Target, a putative PIN-family toxin component of a toxin-antitoxin system from Bacteroidota: MIKLETKPLKMDLQKRSLIKFSMKRKRIIFDTNALISAFLLKKSVSSLAFDSALMKGEIITSEVIHKEFVTVFFRNKFDNYVTFANRLELVESLESQLLFWPENLIKPLQICRDPHDDIYLELAVASHAFCIVTGDRDLLSIDPFYETRIVTASDFLSLF

Starting design, an 86-residue minibinder: MKPVREQLMDGATYLQRRVPERLGESNPEAARGFAKILREIKRLVAEAPNAEALEEARGPLTRTFIAFGMQVRITAREEAAREARQ

Folding the sequences together gives this model.
Amino acid sequence: MIKLETKPLKMDLQKRSLIKFSMKRKRIIFDTNALISAFLLKKSVSSLAFDSALMKGEIITSEVIHKEFVTVFFRNKFDNYVTFANRLELVESLESQLLFWPENLIKPLQICRDPHDDIYLELAVASHAFCIVTGDRDLLSIDPFYETRIVTASDFLSLF
Amino acid sequence: MKPVREQLMDGATYLQRRVPERLGESNPEAARGFAKILREIKRLVAEAPNAEALEEARGPLTRTFIAFGMQVRITAREEAAREARQ
Repeated sequence: MIKLETKPLKMDLQKRSLIKFSMKRKRIIFDTNALISAFLLKKSVSSLAFDSALMKGEIITSEVIHKEFVTVFFRNKFDNYVTFANRLELVESLESQLLFWPENLIKPLQICRDPHDDIYLELAVASHAFCIVTGDRDLLSIDPFYETRIVTASDFLSLF
Repeated sequence: MKPVREQLMDGATYLQRRVPERLGESNPEAARGFAKILREIKRLVAEAPNAEALEEARGPLTRTFIAFGMQVRITAREEAAREARQ
């Protein structure tokens, strides 16, 4: 029983690609730990969520959020999992894939007990983000936040 | 696990390769300027008195390496835009 790839399927995929290109892309925010998990744990739910977000949406960040990610990711506790040079390469790739929201368009908020969590909510409000992908229970407890969903990587994959 | 000095040197060496890849043909003057900065950083890492000094400098050096890479990419993007208008 041999089935050939059919011409109708190839044409349908091309048409679907054009339709997706014409649609407005949703903005997705990843917290620091979700990004680290995506890069260190290949084939994980976090890695799949990151890849899905790149394919179907637009991953956004801010300078403050990106500085936090870099600060955490380059700590020596990760040296056994990934070399310093490989982290530079990963960050270079990440910076080419992210949309940096202008910092002057992001208003301060005082919502969460931990101010580090507020930076994600502030970006979400400024950018009209579709969702924040996080495992942080304090952030998850706020879902929904205005027009933004706050979800785990697993739940994010169900949304897309 | 590599010692911190070797890890930081490998990071600087990675960046050294990226400079000519992005700017060597399009803006060789900028490429030479970036290369000079990296040679100084490598010298400082090599001459650091001990691993403790390097661990203390790890944060500032990380920020410098990231800013350096970003600036190289921005410069390359500006050159591509100028060439596209010709």

The site was a mostly helical surface of the target, where hydrophobic Phe74, Phe84, Leu88 and Val91 lay among acidic Asp79, Glu89, Glu92 and Glu95. The binder faced it with helices 1 and 3. All structures and binding outcomes here were computed, and none was measured. Each mutant was built on the reference, the best design so far, and compared with it.

After Leu15Asp/Arg18Met, the binder was predicted to hold the target far more loosely. In helix 1, Leu15 had packed against target Leu88, and Arg18 had formed a salt bridge with Glu92. The mutant could not be placed reliably, perhaps because it traded a positive charge for a negative one beside an acidic surface.

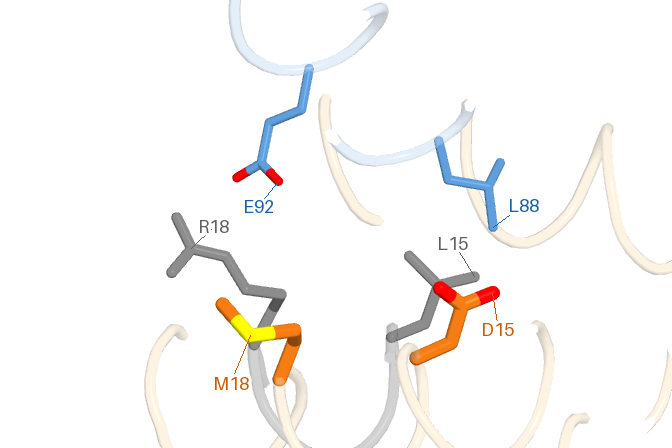
Leu15Asp/Arg18Met overlaid on the earlier pose near target Leu88 and Glu92, with old side chains gray, new ones orange and target residues blue. In every panel, a dashed line is a polar contact in that particular model; a bond that most other predictions lack is treated as absent in the text.

Leu8Val/Arg58Leu produced much looser predicted binding, with no dependable pose. Leu8 had rested on target Phe84. Arg58, in helix 3, had hydrogen-bonded to the target's Phe74 backbone, packed against Asn76 and paired with Asp79, despite the nearby positive charge of Arg87. Leucine could supply neither polar interaction, and valine shortened the reach at position 8.

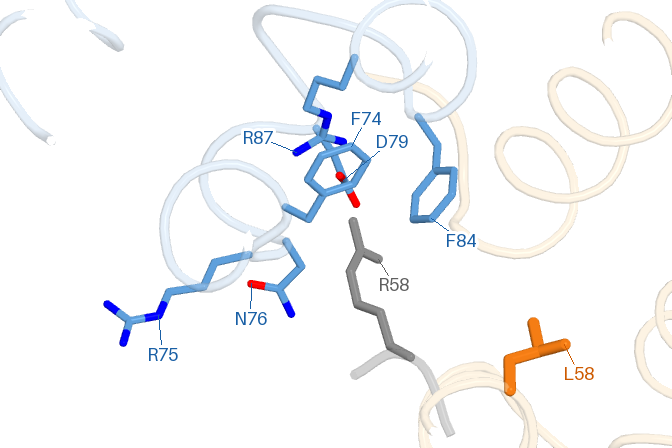
Arg58Leu overlaid on the earlier pose near target Phe74, Asn76, Asp79 and Arg87.

The Leu8Glu/Arg22Ile mutant's predicted affinity fell sharply, and its placement was uncertain. A carboxylate replaced the leucine that had covered target Phe84, a plausible mismatch, while isoleucine could not continue Arg22's salt bridge to Glu92. Their separate effects were unknown.

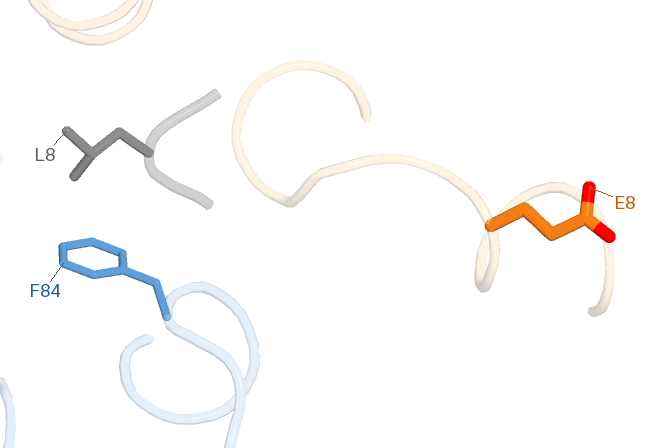
Leu8Glu overlaid on the earlier pose beside target Phe84.

The Gln7Ala/Arg18Leu mutant was expected to bind much less strongly. Ala7 still touched target Phe84 but lacked glutamine's hydrogen bond to that backbone and its packing on Asp79. Leu18 left Glu92 unpaired at this position, and binder Leu15 came off Leu88. New contacts from binder Asp10 and Tyr14 to Ala85 apparently did not compensate.

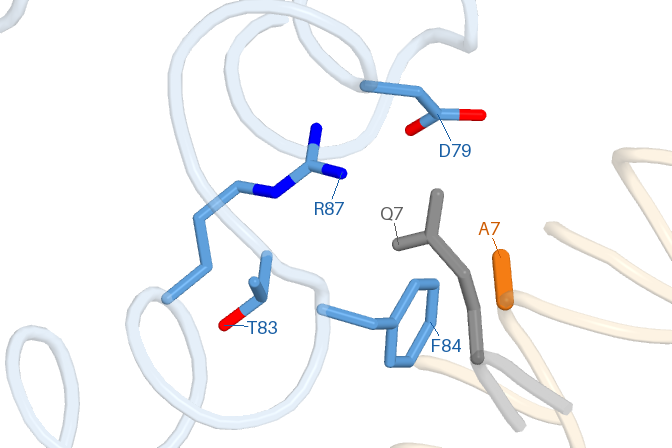
Gln7Ala with target Asp79, Thr83, Phe84 and Arg87.

Carrying Arg22Leu/Arg58Asn, the modelled complex appeared far less stable, and no clear pose emerged. The arginines had formed salt bridges with target Glu92 and Asp79, respectively. Asparagine remained polar, but was uncharged and probably too short to span Asp79 and the Phe74 backbone.

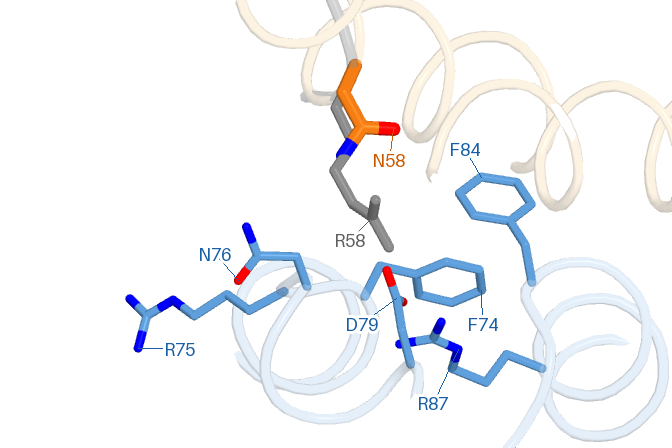
Arg58Asn overlaid on the earlier pose near target Phe74, Asn76 and Asp79.

After Tyr14Phe/Glu56Leu, the binder was predicted to hold the target more tightly. Phe14 kept tyrosine's packing on target Leu88 and Glu89 without its hydrogen bond to Glu92, while binder Arg18 gained a salt bridge to Glu89 and packing on Glu92. Position 56 had no lasting target contact either way, though removing its negative charge may have suited the acidic site. Neither substitution could be credited alone, and both entered the new reference.

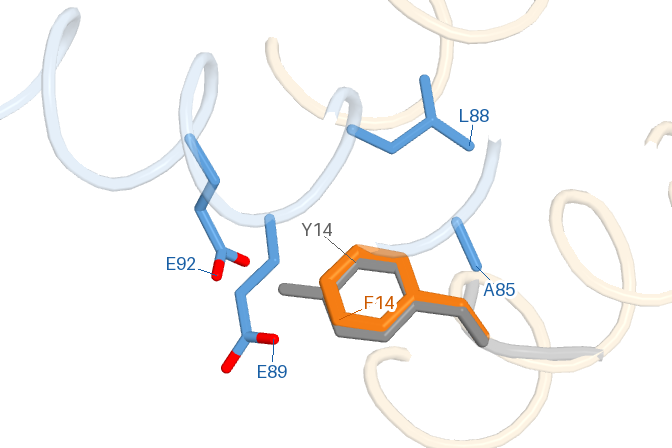
Tyr14Phe with target Ala85, Leu88, Glu89 and Glu92.

Arg58Lys/Arg73Ala produced much looser computed binding and a shifted pose. Lys58 retained the salt bridge to target Asp79 and contacted Asn76 and Phe84, but lost the Phe74 backbone hydrogen bond. Ala73, in helix 3, gave up arginine's salt bridges to Glu92 and Glu95. With both changed, whether lysine alone would serve remained open.

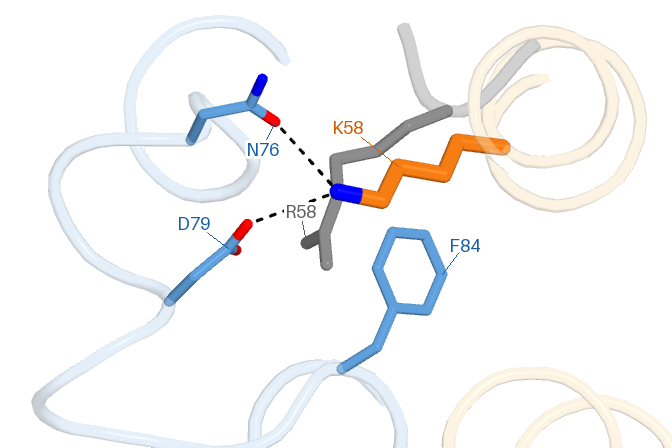
Arg58Lys with target Asn76, Asp79 and Phe84, the old binder overlaid on the new pose.

The Leu15Asn/Arg18Tyr mutant's predicted affinity dropped steeply, and its pose was unresolved. Asparagine put a polar group where leucine had met target Leu88, and tyrosine lacked the charge with which Arg18 had paired with Glu89 and Glu92. No acid was introduced this time, suggesting that losing the original side chains was costly in itself.

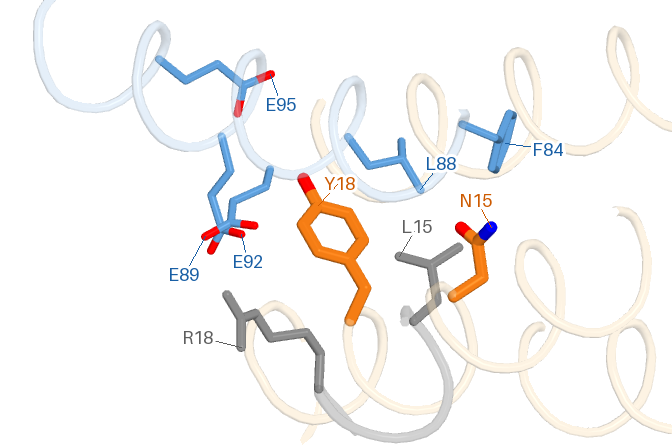
Arg18Tyr and Leu15Asn with target Leu88, Glu89 and Glu92.

The Arg58Phe/Arg73Glu mutant was expected to bind far less strongly and found no reliable pose. Phenylalanine could not reproduce Arg58's polar bonds to target Asp79 and the Phe74 backbone. Glu73 reversed the charge facing Glu92 and Glu95, probably turning attraction into repulsion.

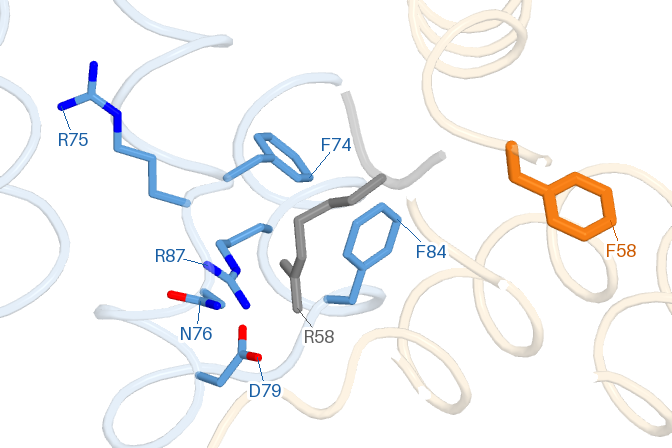
Arg58Phe overlaid on the earlier pose near target Phe74, Asn76 and Asp79.

Carrying Leu23Ile/Ala53Ser, the modelled complex appeared about as stable as the reference. Neither position, in helices 1 and 3 respectively, touched the target consistently before or after, which fitted the neutral result. The pair was not carried forward.

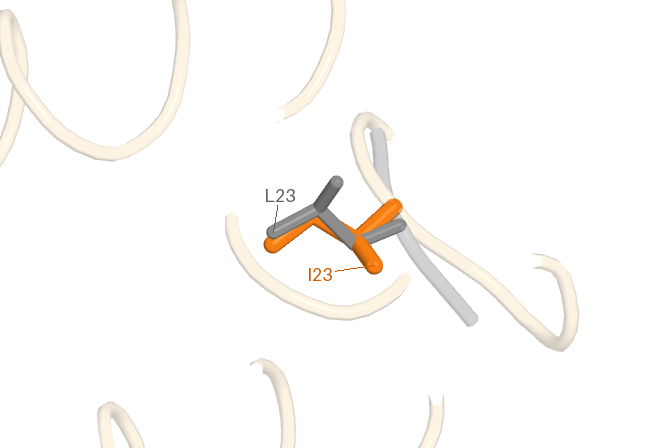
Leu23Ile, with no target residue close enough to be drawn.

After Leu8Tyr/Arg58Gln, the binder was predicted to hold on much more loosely. Tyr8 still packed on target Phe84, but neutral Gln58 kept none of arginine's contacts, making it the likelier cause. The pose moved, and binder Arg18 lost Glu89. A new salt bridge from binder Arg77 to Glu63 seemingly fell short of replacing these interactions.

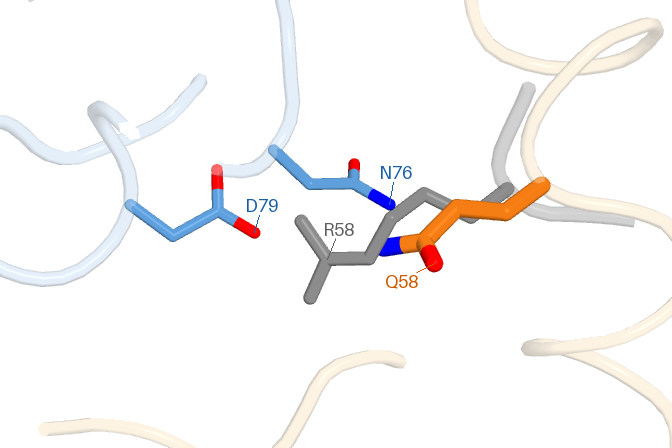
Arg58Gln with target Asn76 and Asp79, the old binder overlaid on the new pose.

Arg22Tyr/Arg73Asn produced far looser predicted binding. Both arginines had paired with target Glu92, and Arg73 also with Glu95, whereas neither uncharged replacement held a stable contact. As the binder shifted, its Leu15 left Leu88 and its Phe65 left Phe84, so the loss extended to hydrophobic packing.

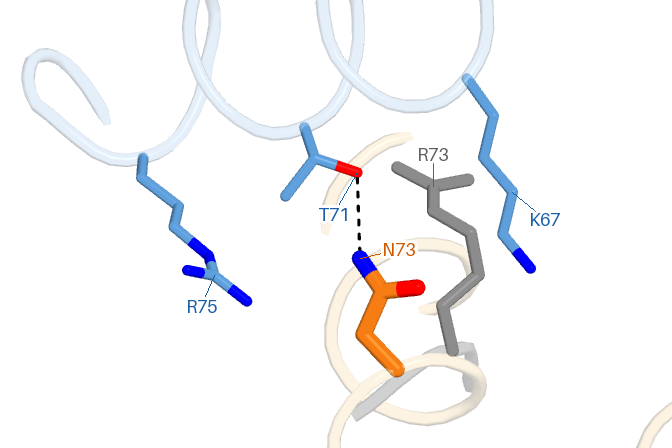
Arg73Asn with target Lys67, Thr71 and Arg75, the old binder overlaid on the new pose.

The Arg22Leu/Arg58Phe mutant's computed affinity decreased greatly, with no trustworthy placement. Hydrophobic side chains replaced the arginines that had paired with target Glu92 and Asp79. The result matched the earlier mutants lacking Arg58, so it said little about position 22 alone.

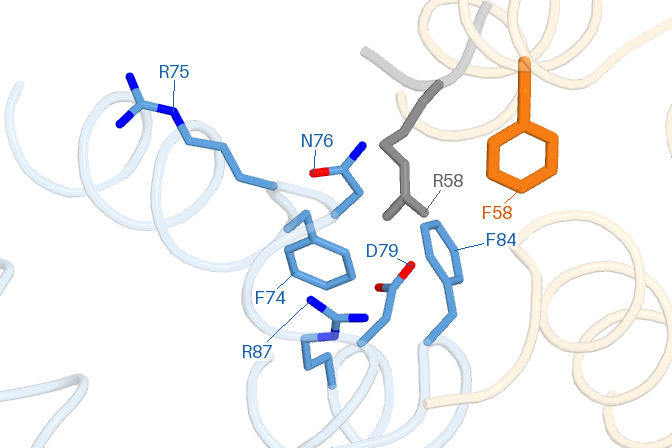
Arg58Phe overlaid on the earlier pose near target Phe74, Asp79 and Arg87.

The Phe14Thr/Arg22Gln mutant was expected to bind much more strongly. Thr14 only grazed target Leu88 and Glu89, where phenylalanine had packed, and Gln22 gave up the Glu92 salt bridge. These local losses did not explain the gain, but the binder also settled differently. Its Met1 reached target Tyr81, its Gln7 hydrogen-bonded to the Asp79 backbone and packed on Thr83, and its Leu15 left Leu88. Smaller side chains may have permitted this fit, though neither substitution was isolated. The mutant became the reference.

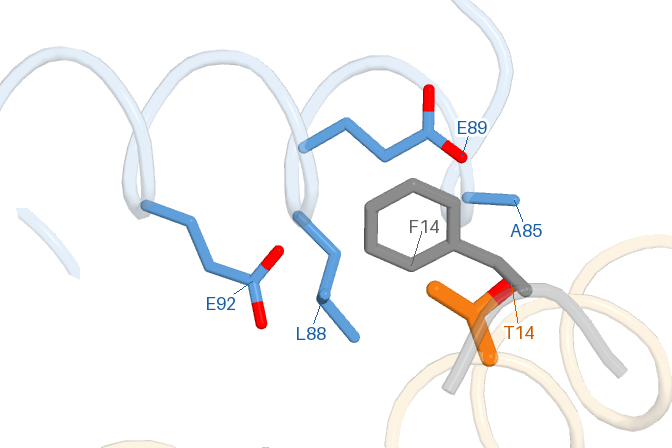
Phe14Thr with target Ala85, Leu88, Glu89 and Glu92.

Carrying Arg18Phe/Arg73Phe, the modelled complex appeared far less stable and lacked a definite pose. In the current reference, Arg18 paired with target Glu92, while Arg73 paired with Glu63 and Glu95 and packed on Phe100. Aromatic rings could offer packing but no countercharge, which probably mattered among these glutamates.

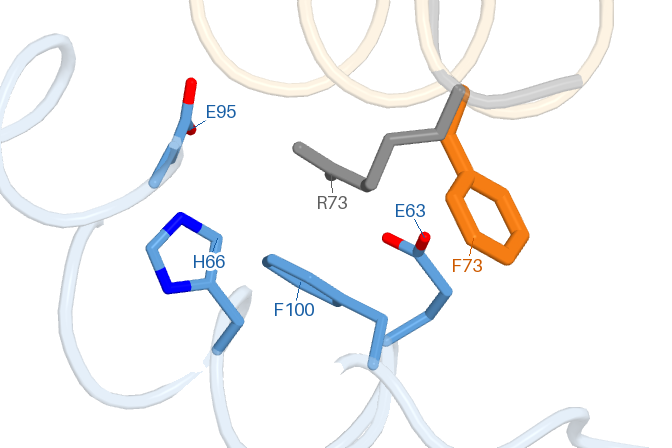
Arg73Phe overlaid on the earlier pose near target Glu63, His66, Glu95 and Phe100.

After Asp10Phe/Arg58Tyr, the binder was predicted to hold the target much more loosely. Phe10, in helix 1, packed on target Ala85, which aspartate had only brushed. Tyr58 packed on Asn76 and Phe84 and hydrogen-bonded to Asp79, but lost the salt bridge and the Phe74 backbone bond. Binder Gln7 also released Asp79, and Met1 left Tyr81. The added aromatic packing apparently could not offset these losses.

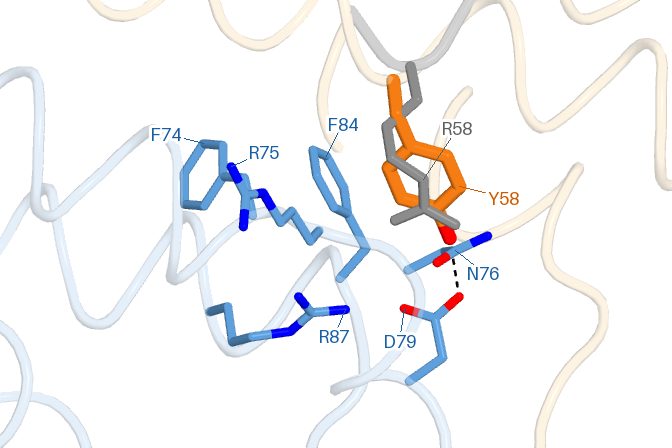
Arg58Tyr with target Phe74, Asn76, Asp79 and Phe84.

The best design overall was the Phe14Thr/Arg22Gln mutant, which differed from the start by Tyr14Thr/Arg22Gln/Glu56Leu. It had a confidently modelled interface and far stronger predicted binding than the starting design.

Final sequence: MKPVREQLMDGATTLQRRVPEQLGESNPEAARGFAKILREIKRLVAEAPNAEALELARGPLTRTFIAFGMQVRITAREEAAREARQ

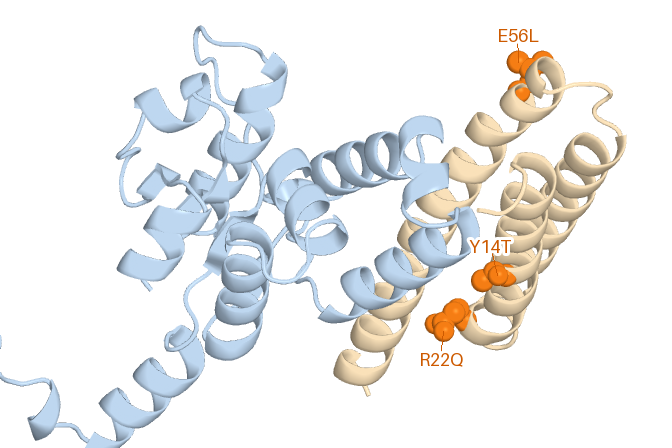
The final complex, with the target pale blue, the binder pale orange and side chains differing from the start as orange spheres.

The predictions favored long, positive side chains facing the target's acids: binder Arg58 at Asp79 and the Phe74 backbone, Arg18 at Glu92, and Arg73 at Glu63 and Glu95. Every mutant replacing one of these fared far worse, although each carried a second substitution. In the final model, hydrophobic packing came from binder Leu8 and Leu61 on target Phe84, and Phe65 against Val70, Phe74, Leu88 and Val91, while Gln7 supplied hydrogen bonds to the Asp79 and Phe84 backbones. Positions 61 and 65 were never varied.

Not every starting contact was needed, since the predictions favored small, polar Thr14 together with neutral Gln22, in a design also carrying Leu56. They argued against replacing Arg18, Arg58 or Arg73 with neutral residues, including aromatics, and more tentatively against placing acids at binder positions 8, 15 or 73.